Engineer: A tryptophan sits just ahead of the redox-active cysteine pair in our target, a thioredoxin from Gammaproteobacteria.

The target sequence is: MHLVCSHCGAINRSPDDKDISAAKCGKCQEPIYSNSPIDLNDNTFYRYIEKNDLPVIVDFWASWCGPCKAMAPTFEKVASESDSILFAKVNTENAPSVSADAVIRSIPTLIFFHKGREIDRISGGLGEMQLKQWIMQSISKLGE

The starting binder is: MSYKEQLRKIKRYMKLLKEEYKDLKKREFDDEEFKERQLEFAKSQYKFTLKRYKKVLKKYLKQ

Predicted complex (target, then binder):
Amino acid sequence: MHLVCSHCGAINRSPDDKDISAAKCGKCQEPIYSNSPIDLNDNTFYRYIEKNDLPVIVDFWASWCGPCKAMAPTFEKVASESDSILFAKVNTENAPSVSADAVIRSIPTLIFFHKGREIDRISGGLGEMQLKQWIMQSISKLGE
Amino acid sequence: MSYKEQLRKIKRYMKLLKEEYKDLKKREFDDEEFKERQLEFAKSQYKFTLKRYKKVLKKYLKQ
């Protein structure tokens, strides 16, 4: 499978049966996979969403958004427990092009992407149970 | 994507932002500061998108 390096953005090929948590980027030698959500901006978003073979969940947030900040520890925890989904976040305050292209009307908004396609979205702050349930629902929509 | 299709998508987003703004103004919030910041977000995105619209329109008219 192909994975985008979370550090330098290089596309890496990883065997499907290999533990990706230990994989290093062939270009920059940093870990390819992050157990924490990575920051994306107008320059890094599209490659990450389009070139990863794993699904990517993106949290659209802002520093003024109380519900966004309240959800952040939950998003981080769920990301640390996953080994089959990539987690990212976009600060809308400095990514207006991405926010417009994703049709962000309000925040927080979560979008589940796979290979450049939006699979599902949900707005509003979620608790851990709600987040996990939404992820499972989004996964069930893959391949439809 | 053609300039014409880009203009259509940009206009659709501006319409959605206007609708969101109207809905937010009518909605009751416990946190009025959060409401005002959501309204500001919709306005800021609208202003950015309007600038985008003007830029693409200028290119379309020059071709």

How do they meet?

Analyst: The structures and binding effects here are all computed predictions, not measurements. Two binder helices face the target's Trp64, Cys65 and Pro67, along with Thr92, a helical stretch from Pro96 to Asp101, and a loop from Val103 to Ile107. Every residue we discuss below position 64 is the binder's, and each design is built on and compared with the best design so far.

Engineer: In the second helix, Arg37 rests against Trp64, while Phe41 touches Trp64, Thr92, Ile104, Arg105 and Ser106. Is predicted binding impaired by Arg37→Ile with Phe41→Leu?

Analyst: Yes, severely. No reliable pose emerges. Losing such a well-connected ring is a plausible cause, but this pair doesn't separate the two mutations.

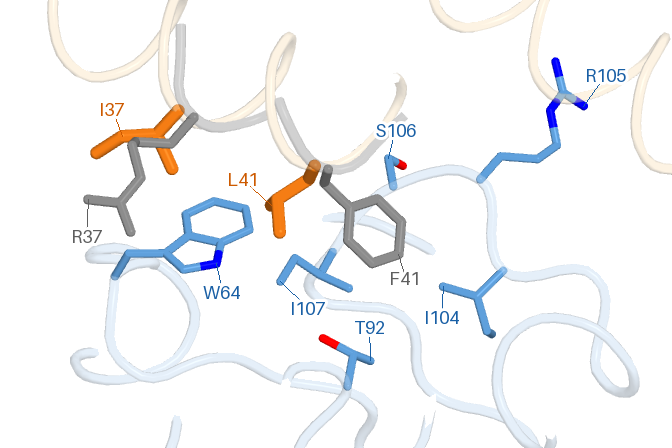
Arg37→Ile and Phe41→Leu overlaid on the earlier pose near Trp64 and Ile104, with old side chains gray, new ones orange and target residues blue. Each close-up shows one of several predicted models, with close polar atoms joined by dashes; the discussion ignores those that don't recur across predictions.

Engineer: Ala42, also in the second helix, has no consistent target contact. In the model, does Ala42→Gln tighten or loosen the complex?

Analyst: It tightens the modelled complex. Gln42 hydrogen-bonds to the Arg105 backbone, and Gln38 trades contact with Trp64 for Ser106. The longer, polar side chain probably reaches a partner that alanine cannot. We carry Gln42 forward.

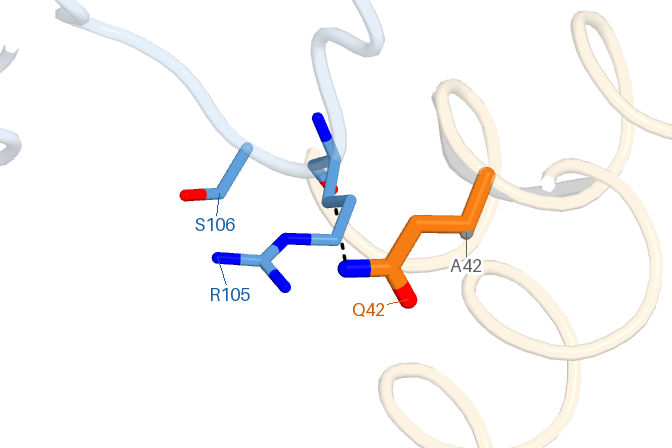
Ala42→Gln beside the target's Arg105 and Ser106.

Engineer: Phe41 retains its contacts, and Gln45, a turn along, hydrogen-bonds to the Pro96 backbone. True or false: Phe41→Tyr with Gln45→Leu makes a weaker predicted binder.

Analyst: True, much weaker, with no trustworthy pose. The added hydroxyl may crowd the ring's site, and leucine cannot make glutamine's hydrogen bond, but either mutation could be responsible.

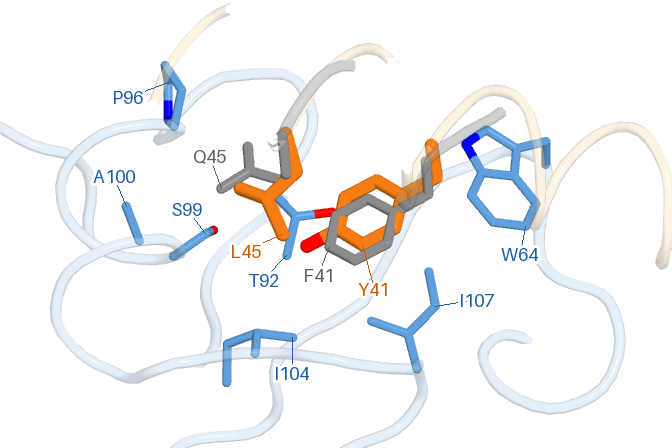
Phe41→Tyr and Gln45→Leu near Trp64, Pro96 and Ile104.

Engineer: Tyr13, in the first helix, touches Ala100, Val103 and Ile104, and hydrogen-bonds to the Ile104 backbone. Phe34, in the second, covers Trp64, Cys65 and Pro67. Might Tyr13→Ser with Phe34→Tyr be expected to bind more poorly?

Analyst: Yes, far poorer binding is expected, and the binder's placement becomes uncertain. Two aromatic contacts change together, so this design cannot assign the blame.

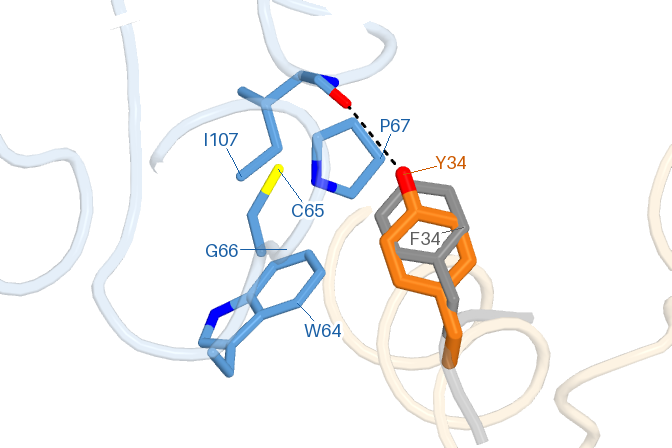
Phe34→Tyr beside Trp64, Cys65, Pro67 and Ile107.

Engineer: Asp23, in the first helix, makes no lasting contact with the target. Is predicted binding impaired by Asp23→Ala?

Analyst: No, it's preserved. Alanine also stays clear of the target, so the charge here seems to matter little. Without a gain, Asp23 stays.

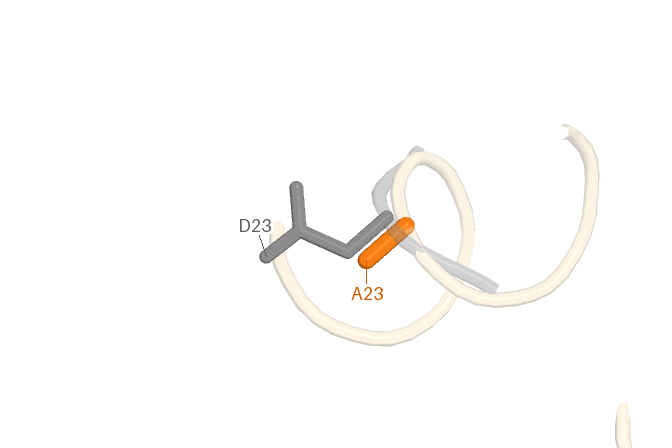
Asp23→Ala, with no target residue close enough to draw.

Engineer: Arg37 still leans on Trp64. Does Arg37→Gly tighten or loosen the modelled complex?

Analyst: Neither; it's about the same. Glycine only grazes Trp64, but Gln38 regains contact with that ring, while Phe41 loses Ser106. The arginine appears dispensable, though we retain it for now.

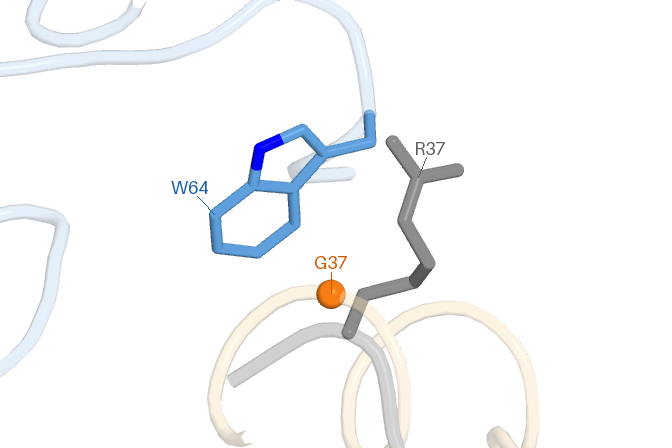
Arg37→Gly beside Trp64.

Engineer: Leu24, in the first helix, has no regular partner on the target. True or false: Leu24→Thr weakens predicted binding.

Analyst: False, it strengthens it. Thr24 has no such partner either, but Glu20 forms a salt bridge with Arg105, and Phe41 exchanges Ser106 for Ile107. The effect is presumably indirect, perhaps through how the helices settle together. Thr24 joins Gln42 in the best design so far.

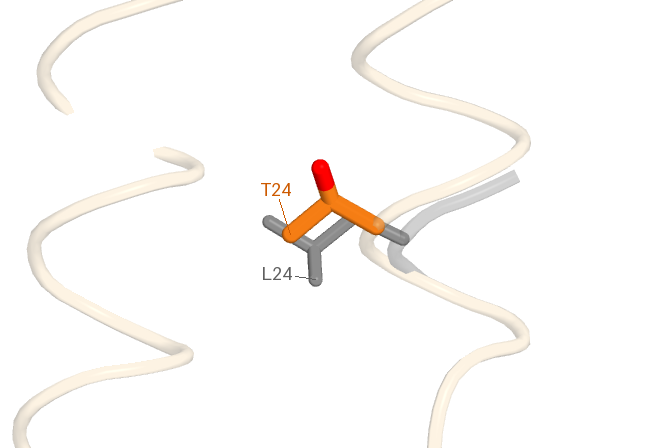
Leu24→Thr, with no target residue within drawing range.

Engineer: Tyr13 still lies against Ala100, Val103 and Ile104, with its backbone hydrogen bond. Might Tyr13→Ser alone be expected to bind more poorly?

Analyst: Yes, much poorer binding is expected. Serine touches only Val103. Leu17 replaces Leu16 against Arg105, and Gln45 moves its hydrogen bond from Pro96 to Ser99. Serine is probably too short either to cover the hydrophobic patch or to reach the Ile104 backbone. This loss could also account for the earlier paired result.

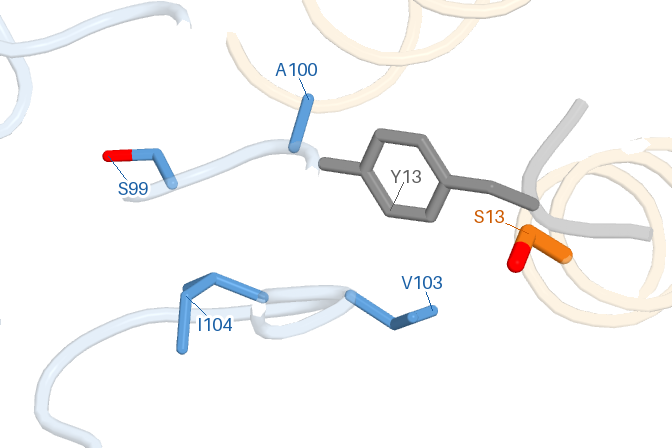
Tyr13→Ser near Ser99, Ala100, Val103 and Ile104.

Engineer: Leu16, in the first helix, lies along Arg105, and Phe34 covers Trp64, Cys65 and Pro67. Is predicted binding impaired by Leu16→Glu with Phe34→Tyr?

Analyst: Yes, impaired. Both residues keep their contacts, Glu16 adds a salt bridge to Arg105, and Tyr34 hydrogen-bonds to the Ile107 backbone, though Phe41 loses Thr92. The new bonds may not repay the cost of stripping water from polar groups. Neither mutation's share is clear.

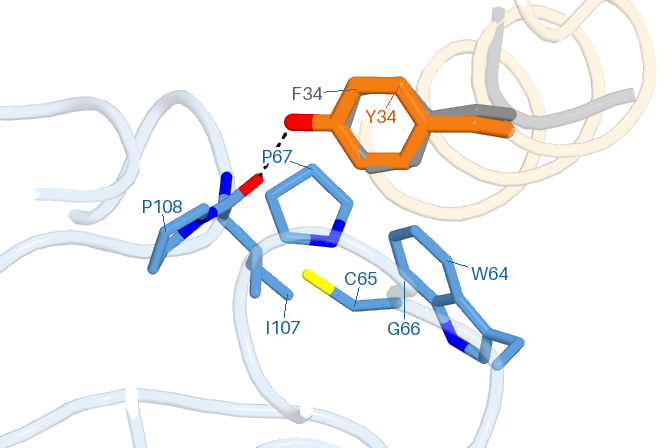
Phe34→Tyr among Trp64, Cys65, Pro67 and Ile107.

Engineer: With Leu16 against Arg105 and Arg37 against Trp64, does Leu16→Tyr plus Arg37→Ser tighten or loosen the modelled complex?

Analyst: It loosens it greatly. Tyr16 touches Val103 and Arg105, Ser37 touches Trp64 and Cys65, and Glu40 reaches Trp64. However, Phe34 loses Trp64 and Cys65, and the Glu20 salt bridge disappears. Since position 37 tolerates glycine, the bulky tyrosine is the likelier cause, although that remains an inference.

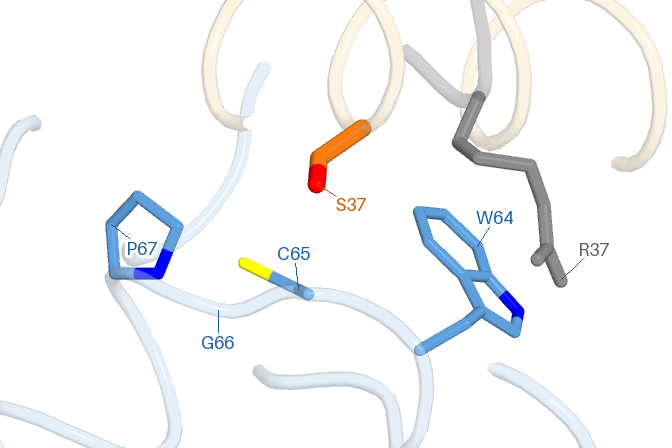
Arg37→Ser near Trp64, Cys65, Gly66 and Pro67.

Engineer: Gln45 bonds to the Pro96 backbone, and Phe48, further along the second helix, meets Pro96 and Ser97. True or false: Gln45→Met with Phe48→Tyr weakens predicted binding.

Analyst: False; it barely shifts. Met45 lies against Pro96, Ser99 and Ala100, perhaps making up for the lost hydrogen bond, and Tyr48 keeps the ring's contacts. Neither is carried forward.

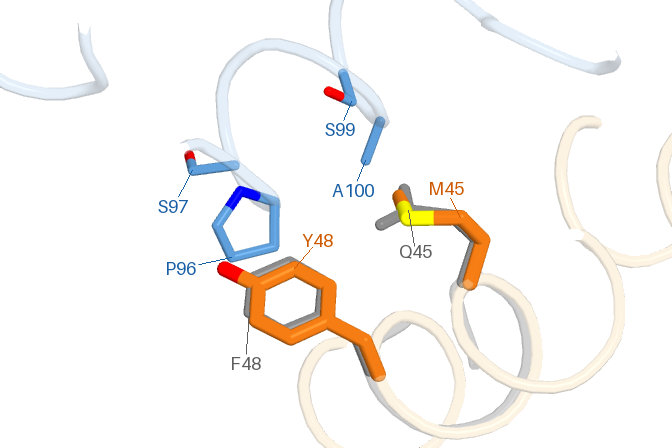
Gln45→Met and Phe48→Tyr beside Pro96, Ser97, Ser99 and Ala100.

Engineer: Glu20, in the first helix, touches Arg105 and pairs with its charge. Phe34 sits over Trp64, Cys65 and Pro67. Might Glu20→Asp with Phe34→Arg be expected to bind more poorly?

Analyst: Yes, far more poorly in the model, and the pose moves. Asp20 keeps only the salt bridge, Arg34 finds no stable contact, and Gln38 loses Ser106 and its hydrogen bond to the Ile107 backbone. A charged side chain probably suits that nonpolar patch badly, though the shorter acid may contribute.

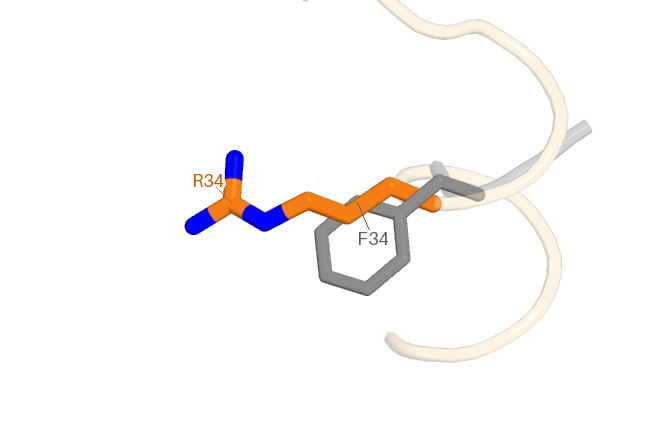
Phe34→Arg with the old binder overlaid on the new pose and no target residue close enough to draw.

Engineer: Arg37 continues to touch Trp64. Is predicted binding impaired by Arg37→Gly now that Thr24 is present?

Analyst: No, it's preserved. Glycine hardly reaches Trp64 and Phe41 loses that contact, but Gln38 picks up Trp64 and Ile107, which may compensate. The best design so far is unchanged.

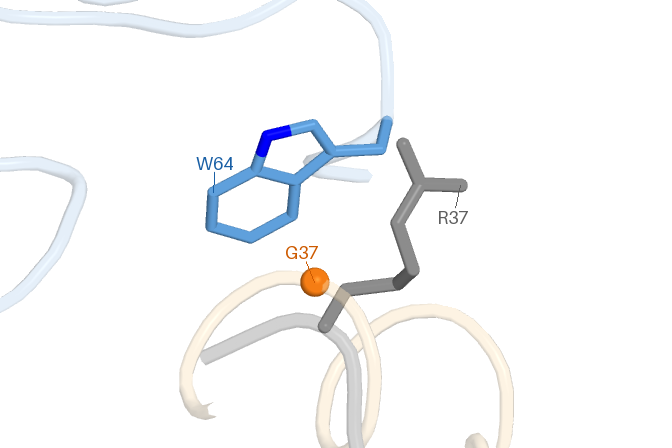
Arg37→Gly next to the target's Trp64.

Engineer: Gln38, in the second helix, touches Ser106 and hydrogen-bonds to the Ile107 backbone. Does Gln38→Lys tighten or loosen the modelled complex?

Analyst: It loosens it drastically, leaving no dependable pose. Glutamine's neutral amide can both donate and accept hydrogen bonds, which probably suits this exposed backbone. Lysine only donates, and brings a charge.

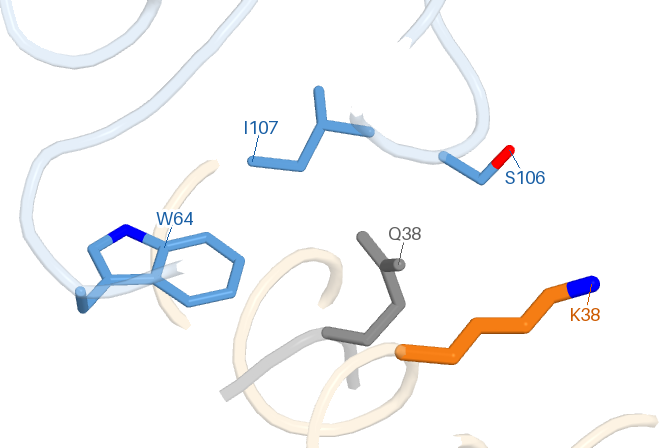
Gln38→Lys near Trp64, Ser106 and Ile107.

Engineer: Phe41 now contacts Trp64, Thr92, Ile104, Arg105 and Ile107. True or false: Phe41→Leu alone makes a weaker predicted binder.

Analyst: True, far weaker. Leucine reaches only Trp64 and Ile107. Hydrophobicity alone seems insufficient, and the site probably needs the size and flat shape of a phenyl ring. That fits the earlier design containing Leu41 too.

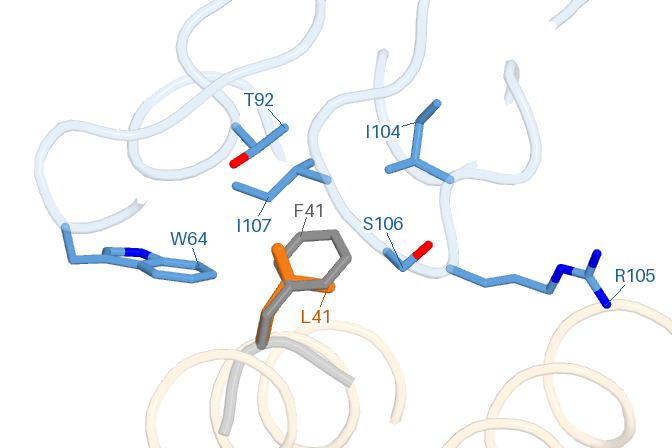
Phe41→Leu among Trp64, Thr92, Ile104, Arg105 and Ile107.

Engineer: Arg37 rests on Trp64, and Thr49, in the second helix, just brushes Ala100. Might Arg37→Gly with Thr49→Ser be expected to bind more poorly?

Analyst: No; it should bind better. Both new residues make only marginal contact, but Gln38 gains Trp64 and Ile107, and Phe41 gains Ser99. Gly37 alone makes little difference, so the benefit probably comes from Ser49 or the combination, perhaps by letting the helix sit closer. Both enter the best design so far.

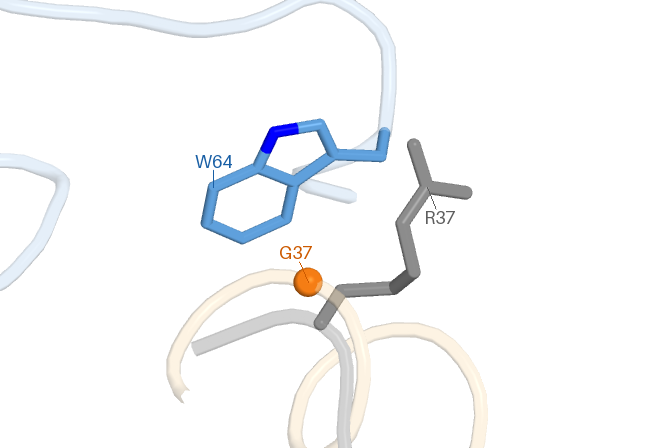
Arg37→Gly alongside Trp64.

Engineer: Gln38 now touches Trp64, Ser106 and Ile107, keeping its bond to the Ile107 backbone. Is predicted binding impaired by Gln38→Tyr?

Analyst: Yes, heavily. Tyrosine touches Trp64, Arg105 and Ser106, and bonds to the Arg105 backbone instead. Phe41 loses Ser99, Arg105 and Ile107. Like lysine, tyrosine probably cannot reproduce the amide's fit, and its bulk may also displace Phe41.

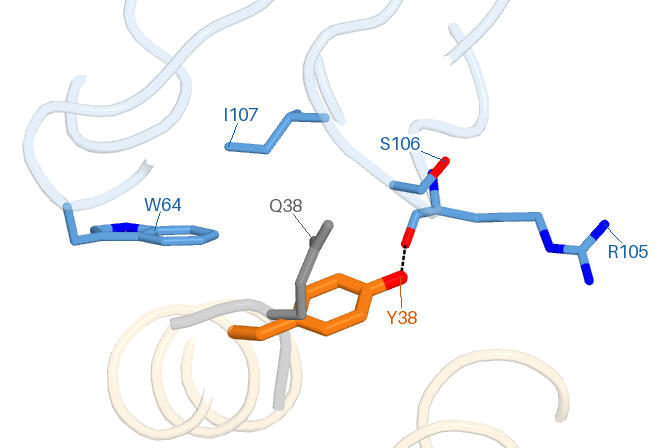
Gln38→Tyr among Trp64, Arg105, Ser106 and Ile107.

Engineer: Gln45 touches Pro96 and bonds to its backbone. Does Gln45→Met alone tighten or loosen the modelled complex?

Analyst: Neither; it's essentially unchanged. Methionine again meets Pro96, Ser99 and Ala100, while Phe41 loses Ser99. Broader packing seems to balance the missing hydrogen bond, and Gln45 stays.

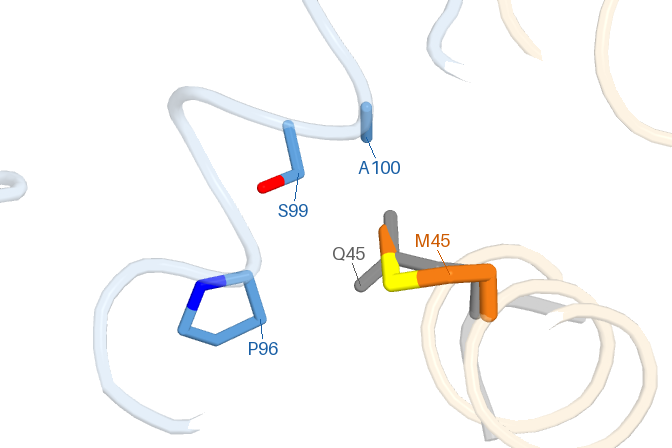
Gln45→Met beside Pro96, Ser99 and Ala100.

Engineer: Which design comes out best overall?

Analyst: The one carrying Leu24→Thr, Arg37→Gly, Ala42→Gln and Thr49→Ser. It is predicted to bind far better than the start, and its interface is modelled with confidence.

Its sequence is: MSYKEQLRKIKRYMKLLKEEYKDTKKREFDDEEFKEGQLEFQKSQYKFSLKRYKKVLKKYLKQ

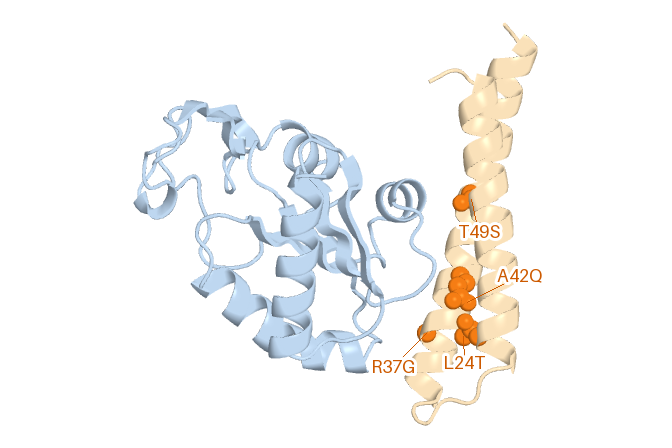
The whole final complex, with the target pale blue, the binder pale orange and side chains that differ from the start as orange spheres.

Engineer: What does this target want from a binder?

Analyst: The predictions favor aromatic anchors combined with hydrogen bonds to the backbone of the target's loop. Phe41 fills the space by Thr92, Ile104 and Ile107, while Tyr13 covers Ala100 and Val103 and bonds to Ile104. Glutamines at 38 and 42 engage the Ile107 and Arg105 backbones.

Around that core, they favor Phe34 over Trp64, Cys65 and Pro67, with Leu16 and Glu20 beside Arg105, although the evidence there comes from paired mutations. Near Pro96, position 45 accepts glutamine or methionine, and 48 accepts phenylalanine or tyrosine. Arg52 bonds to Ser97 and pairs with Asp101, but its importance is untested. Smaller residues help at 24, and at 37 and 49 together, apparently indirectly.

The predictions argue against shrinking Tyr13 or Phe41, putting lysine or tyrosine at 38, and probably placing a charge at 34. An extra salt bridge or hydrogen bond is no guarantee of a gain, especially when the anchors lose contacts.